A binder for this site on BolA-like protein 3 from Neoptera has to deal with mixed chemistry: nonpolar side chains on helices and strands lie close to charged groups and to backbone atoms that need hydrogen bonds. All structures here are computed models of target and binder, and the binding outcomes are predictions drawn from them, not measurements.

Target: MSFRKIQQFLSKLNKIEIIPRLYSATTEFTTIPAEVKMQSILKQKFPLAHSIQVVDVSGGCGAMYEISVTAPEFKGLSIVKQHMLINEVLKQEIKEMHGLRIHTEIPK

Starting 72-residue minibinder: NKKKKIKKILKKMKKIPKKIAKLLPGKKEKRIIYEFFYQAQYVLNNADDDEDGLKYAEIQFEFFKRLLKKIQ

A model of the two together, with the target as the first chain:
């Protein structure tokens, strides 16, 4: 879905109905949200992670994500290496994205 | 030299967020695009490995190009 179509979709929803509550409730049985899928993939790669968060920051349209990972696997790695580890783990999912913001932390 | 390539990509990429922001409907979406660029710039300015830096720069540049192409 293009970002322009996302803009049109959000504008339409704002005029018609209260969508955020219905939107979050509609996908329980037949569709795994992309956030949950990516969180599961990250958890498999970083099993010792203290925190893994995946958030759709494009208004629920699946175009842009913010990912935060706190994991001991980042010890001794520069920021770019830490981010590239996440990019490599999610390389298939990244093909469908239009933006990704990564935050990495090393636990104490 | 990979370090020069990274700086060239960053210079080219710097031009795109303003174009994208003009096409976005609200302040939140505009802020997000600038925040994405500033993070990419921060990561690249602190890259200690030119191979990983170049790969990261190419990934980020593709995101901005892809987004601009889809919005226009």
């Amino acid at each position: 879905m293009s970002f322009r179509k996302i803009q049109q979709f959000l504008s339409k929803l704002n005029k018609i109905e209260i969508i955020p509550r219905l939107y979050s409730a509609t996908t329980e049985f037949t569709t795994i949200p992309a956030e949950v899928k990516m969180q599961s993939i990250l958890k498999q790669k970083f099993p010792l992670a203290h925190s893994i968060q995946v958030v759709d920051v494009s208004g629920g349209c699946g175009a842009m994500y913010e990912i935060s990972v706190t994991a001991p696997e980042f010890k001794g790695l520069s920021i770019v290496k830490q981010h590239m580890l996440i990019n490599e783990v999610l390389k298939q999912e990244i093909k469908e994205m239009h933006g990704l913001r990564i935050h990495t932390e090393i636990p104490k | 030299n990979k370090k020069k390539k990274i700086k060239k990509i960053l210079k080219k990429m710097k031009k795109i967020p303003k174009k994208i922001a003009k096409l976005l409907p609200g302040k939140k979406e505009k802020r997000i695009i600038y925040e994405f660029f500033y993070q990419a710039q921060y990561v690249l300015n602190n890259a200690d490995d030119d191979e990983d830096g170049l790969k990261y720069a190419e990934i980020q540049f593709e995101f901005f190009k892809r987004l601009l192409k889809k919005i226009q």

Binder helix 2 runs from the target's strands to its I79 and V80, while helix 3 covers M84 and the region around H98. Each trial is compared with the template, meaning the best design so far.

Trial 1 is E35K, in helix 2, where the glutamate forms a salt bridge with target R101. When this edit is introduced, the complex is predicted to be tighter, and the variant becomes the template. K35 lies against R101 despite their like charges, and binder F36 gains contact with target E66. The contacts don't readily explain why giving up the salt bridge helps.

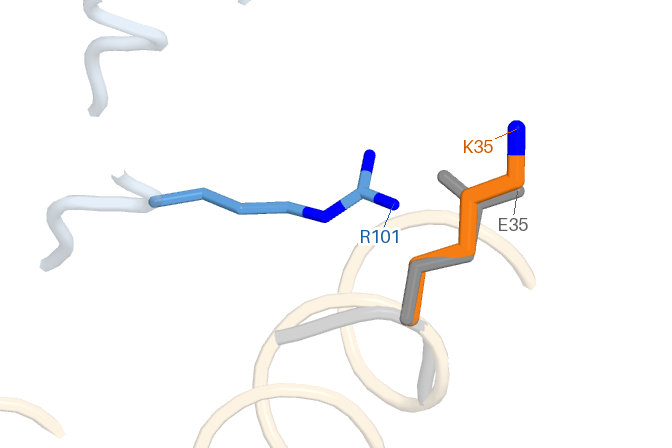
E35K beside target R101, with the old side chain gray, the new one orange and the target residue blue. Here and below, any dashes link polar atoms that lie close in one sampled model; the discussion ignores those that don't recur across predictions.

Trial 2 is I32E, at a helix 2 residue that only grazes target V57 and M64. In this variant, the modelled interaction is weakened. E32 forms a salt bridge with R101, but binder F36 loses target V57 and E66, and binder R66 loses its hydrogen bond to the target's K95 backbone. Those losses may outweigh the new ion pair.

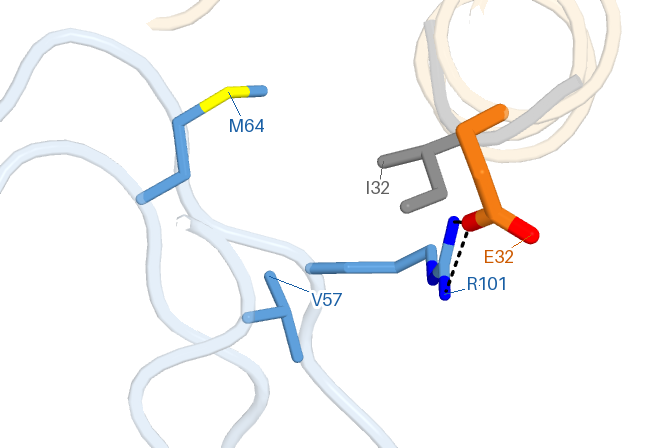
I32E with target V57, M64 and R101.

For trial 3, consider K3R/F36D. K3, in helix 1, has no persistent target contact, whereas F36, in helix 2, spreads across target V57, M64, E66, G99, L100 and R101. Relative to the template, predicted affinity is greatly lowered. R3 also stays off the interface, and D36 has only a salt bridge with R101. Contacts elsewhere are both gained and lost. Removing the ring's packing is the likely cost in this template, though the edits aren't separated.

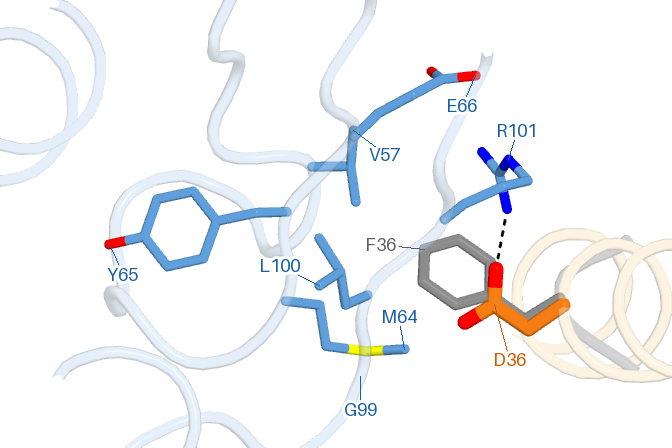
F36D among target V57, M64, E66 and G99 to R101.

Trial 4 is F36M/D48H/D49E. Besides that ring, it replaces the loop residues D48, which hydrogen bonds to target S78, and D49, which forms a salt bridge with target K81. With these edits, the complex is predicted to be far weaker. No reliable binding mode emerges, perhaps because the strand packing and loop contacts are disturbed together.

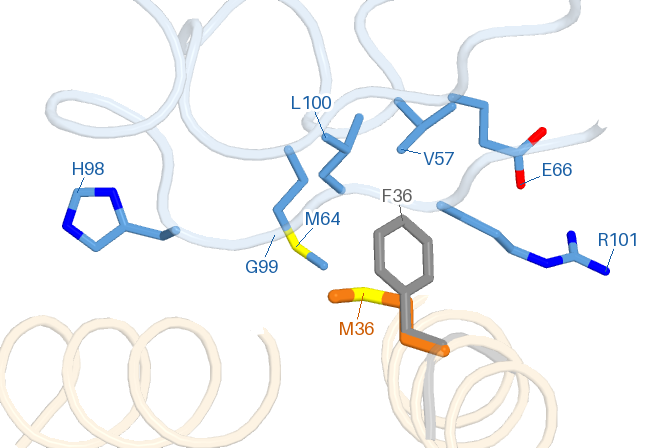
F36M overlaid on the template pose, near target M64, G99, L100 and R101.

Trial 5 is Q39E. This helix 2 glutamine rests against target R101 and hydrogen bonds to the I102 backbone. In the Q39E variant, the computed interaction is greatly weakened, and the binder can't be placed with confidence. Glutamate is about the same size but cannot donate a hydrogen bond when charged, so a plausible reason is that the target backbone needs a donor here.

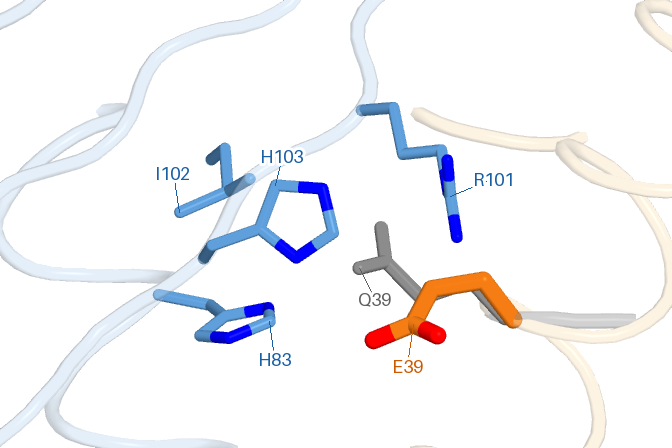
Q39E overlaid on the template pose, with target H83 and R101 to H103.

Trial 6 takes us to helix 3 with F63N/L67S. F63 sits against target I94 and M97 through L100, and L67 against M64 and H98. Expected affinity falls far below the template's. The model settles on no dependable arrangement, probably because the smaller, polar residues remove too much nonpolar surface.

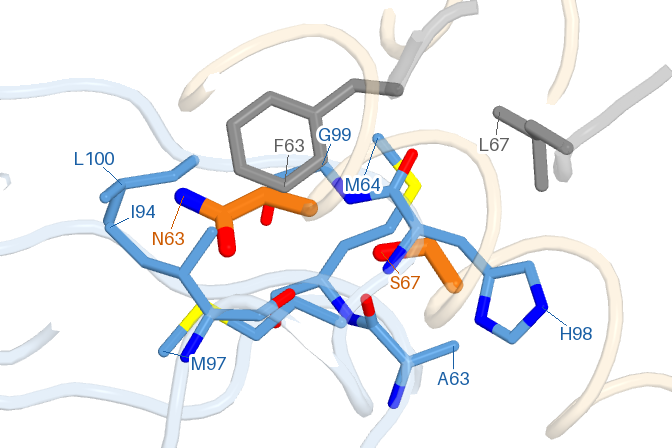
F63N/L67S overlaid on the template pose, with target M64, I94 and M97 to L100.

Trial 7, F36Y, adds a hydroxyl to the ring lying across the target's strands. When it is introduced, the modelled complex is weaker. Y36 keeps M64 and G99 through R101 and hydrogen bonds to the target's Y65 backbone, but loses V57 and E66. Binder I33 also leaves M64, and R66 loses its bond to K95. Accommodating the hydroxyl seems to shift the binder at the expense of other contacts.

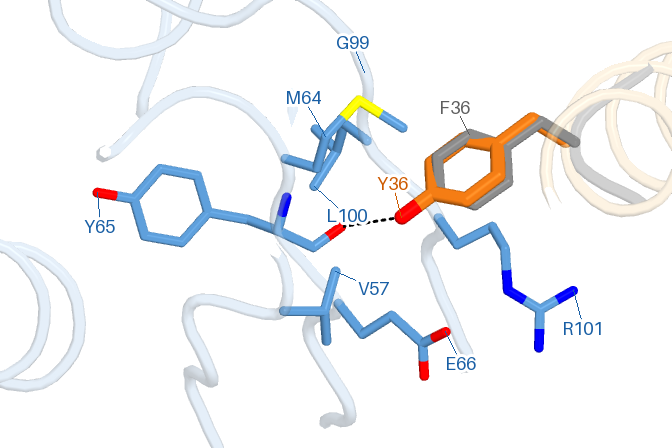
F36Y with the old binder overlaid on the new pose, near target V57, M64, Y65, E66 and R101.

Trial 8 is I32E/F36D/F63I. I32 skims target V57 and M64, F36 covers the strands, and F63 contacts I94 and M97 through L100. In this variant, the predicted interaction is strengthened, and all three edits join E35K in the template. E32 and D36 both form salt bridges with target R101, with E32 adding a backbone hydrogen bond and D36 some packing. I63 retains the old ring's partners except M97.

Recall that I32E lost alone and F36D lost alongside K3R. The acids may work as a pair around the arginine, or the smaller residue at 63 may let them settle into place. No variant isolates F63I, so the credit belongs to the combination.

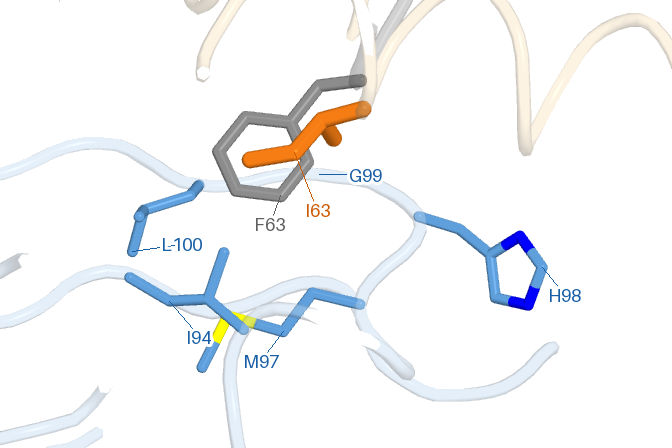
F63I against target I94 and M97 to L100.

For trial 9, consider Y56M, at a helix 3 tyrosine resting on target V80, H83 and M84. Predicted affinity is neither appreciably raised nor lowered, so the template stays. M56 only brushes those residues and N87, and binder Y42 loses target I79. Close aromatic packing at 56 appears dispensable.

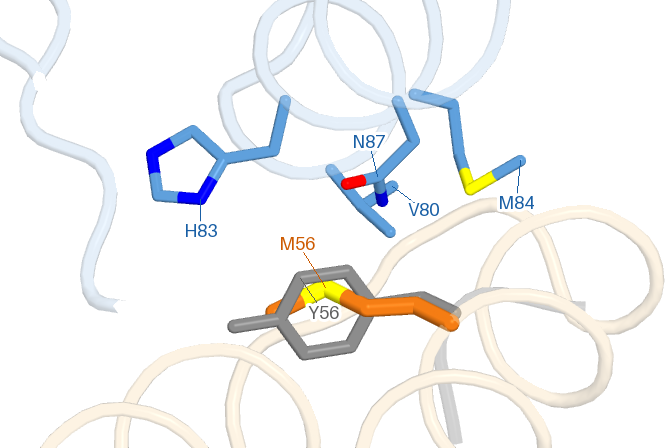
Y56M with target V80, H83, M84 and N87.

Trial 10 is R66V. This helix 3 arginine hydrogen bonds to the target backbone at I94, K95 and M97, and lies against K95 and H98. With valine in its place, the complex is predicted to be much weaker, and no trustworthy pose is found. Arginine is well suited to reaching carbonyls exposed at the end of a helix, and a short side chain with no donors presumably gives up that anchor.

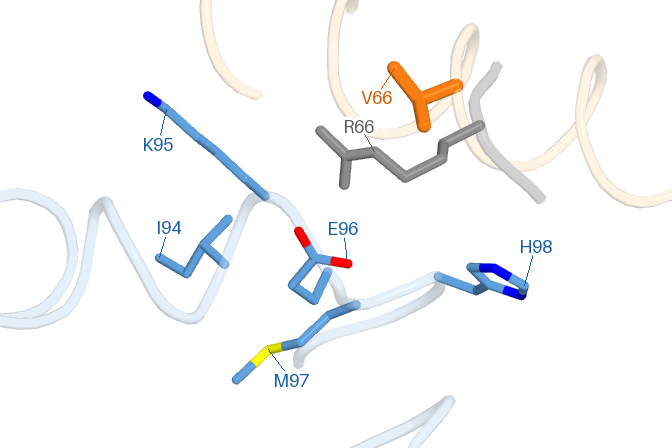
R66V beside target I94 to H98.

Trial 11 is E51D/Y56L/F61L, all in helix 3. Only Y56 consistently touches the target, at V80, H83 and M84. In this variant, the modelled interaction is roughly preserved, and the edits aren't kept. L56 covers the same residues plus N87, while D51 and L61 stay off the interface. Again, a nonaromatic hydrophobic residue seems adequate at 56.

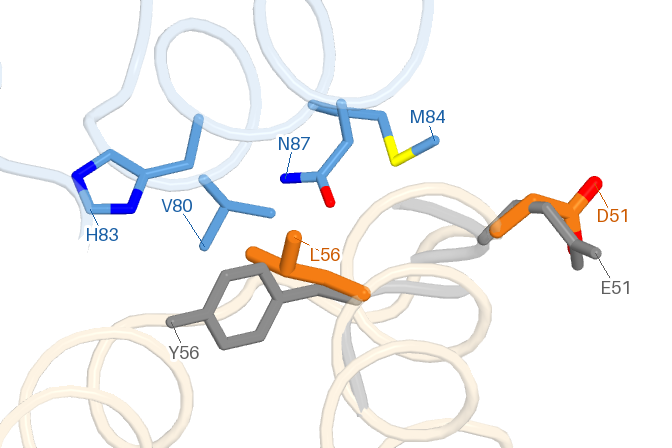
Y56L and E51D, shown with target V80, H83, M84 and N87.

For trial 12, take I63Q, where the isoleucine contacts target I94, H98, G99 and L100. Computed affinity is sharply lowered relative to the template. Q63 makes only glancing contact with N87, I94, H98 and L100. Binder R66 also loses its bonds to K95 and M97 and its packing on H98. A polar amide probably fits this patch poorly and unsettles the neighbouring arginine.

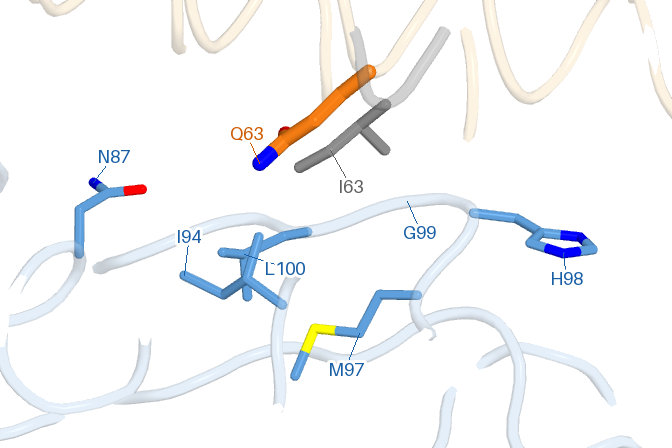
I63Q with target N87, I94 and M97 to L100.

Trial 13 is Q39N/L67H. Q39 touches target R101 and I102 and bonds to the I102 backbone, while L67 touches M64 and H98. When the pair is introduced, the predicted complex is tighter, and both edits enter the template. N39 keeps the backbone bond, and H67 keeps leucine's partners while adding a hydrogen bond to the H98 backbone. At target R101, E32 loses its backbone bond and D36 its packing, but their salt bridges remain. The new bond from H67 may explain the gain, though neither edit is tested alone.

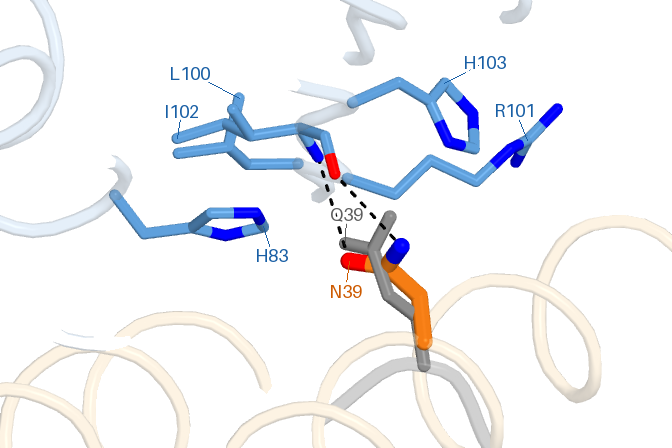
Q39N with target H83 and L100 to H103.

Trial 14 is D36N/Y56F/I59A. D36 pairs with target R101, Y56 now rests on H83 and M84, and I59, in helix 3, contacts M84 and N87. In this variant, the predicted interaction is severely weakened, with no reliable placement of the binder. Neutralizing D36 and shortening I59 are likelier causes than Y56F, given the earlier tolerance at 56.

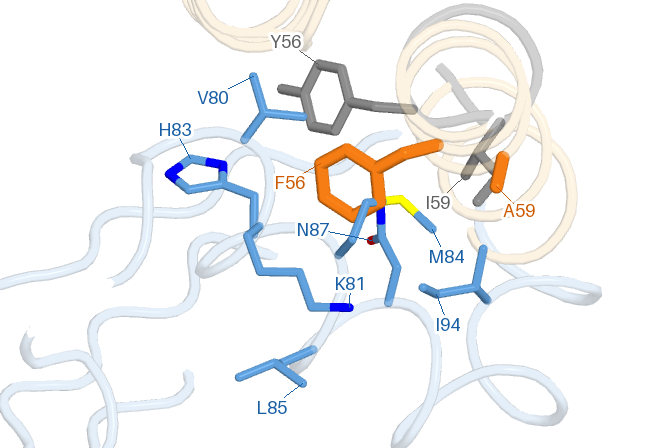
Y56F and I59A overlaid on the template pose, near target V80, H83, M84 and N87.

For trial 15, consider V43F/K55E/I63F. V43, in helix 2, meets target V80 and H83. In helix 3, K55 meets M84, and I63 the patch around I94 and L100. Expected affinity drops far below the template's, and the binding geometry is uncertain. F43 may be too bulky, or E55 may be repelled by target E88. Phenylalanine fitted at 63 in earlier templates, though it may not suit this one.

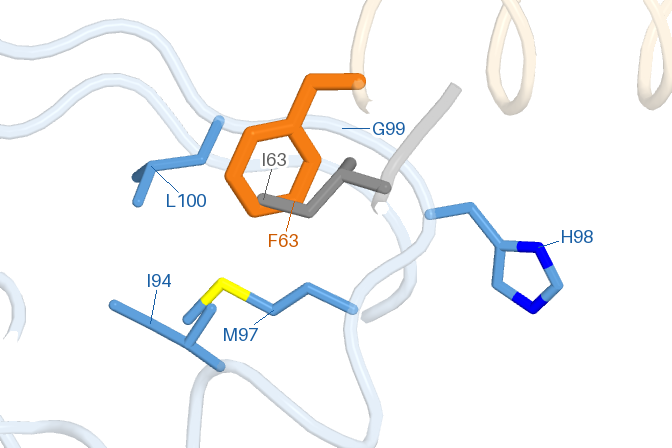
I63F with target I94 and M97 to L100.

Trial 16 is E32R/D52Q/Y56F. E32 pairs with target R101, and Y56 rests on H83 and M84. D52, in helix 3, forms a salt bridge with K81, touches M84 and sits near the like-charged E88. With these edits, the modelled complex is far weaker and has no well-defined pose. Removing both salt bridges while placing another positive charge near R101 is a reasonable explanation, but the individual effects are unknown.

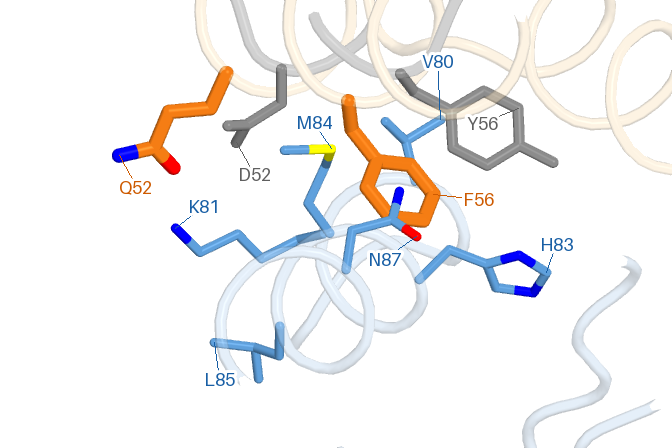
Y56F and D52Q overlaid on the template pose, near target V80, K81, H83 and M84.

The best design overall is the one from trial 13, carrying I32E/E35K/F36D/Q39N/F63I/L67H. It is predicted to bind far better than the start, with a confidently modelled interface.

Final sequence: NKKKKIKKILKKMKKIPKKIAKLLPGKKEKREIYKDFYNAQYVLNNADDDEDGLKYAEIQFEIFKRHLKKIQ

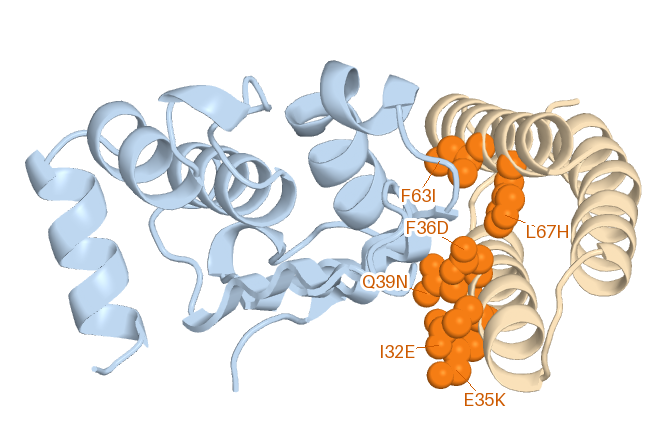
The whole final complex, with the target pale blue, the binder pale orange and side chains that differ from the start as orange spheres.

So what does this target want from a binder? The predictions favor hydrogen bonds to its backbone: a neutral amide at binder position 39 for I102, arginine at 66 for I94, K95 and M97, and possibly histidine at 67 for H98. They also favor a hydrophobic residue at 63 against I94 and L100. Acids at 32 and 36 suit target R101, but help only when introduced together with isoleucine at 63, and lysine is preferred to glutamate at 35. Along the target's helix, binder Y42, V43, A47, K55 and I59 supply packing and D52 pairs with K81, although none is tested alone. Position 56 accepts tyrosine, methionine or leucine.

The predictions argue against an acid at 39, a polar amide at 63, a short nonpolar residue at 66, and replacing F36 without supporting changes. More tentatively, since the evidence comes from combined edits, they also disfavor extra bulk at 43, a smaller residue at 59, and removing the acids that face target R101 and K81.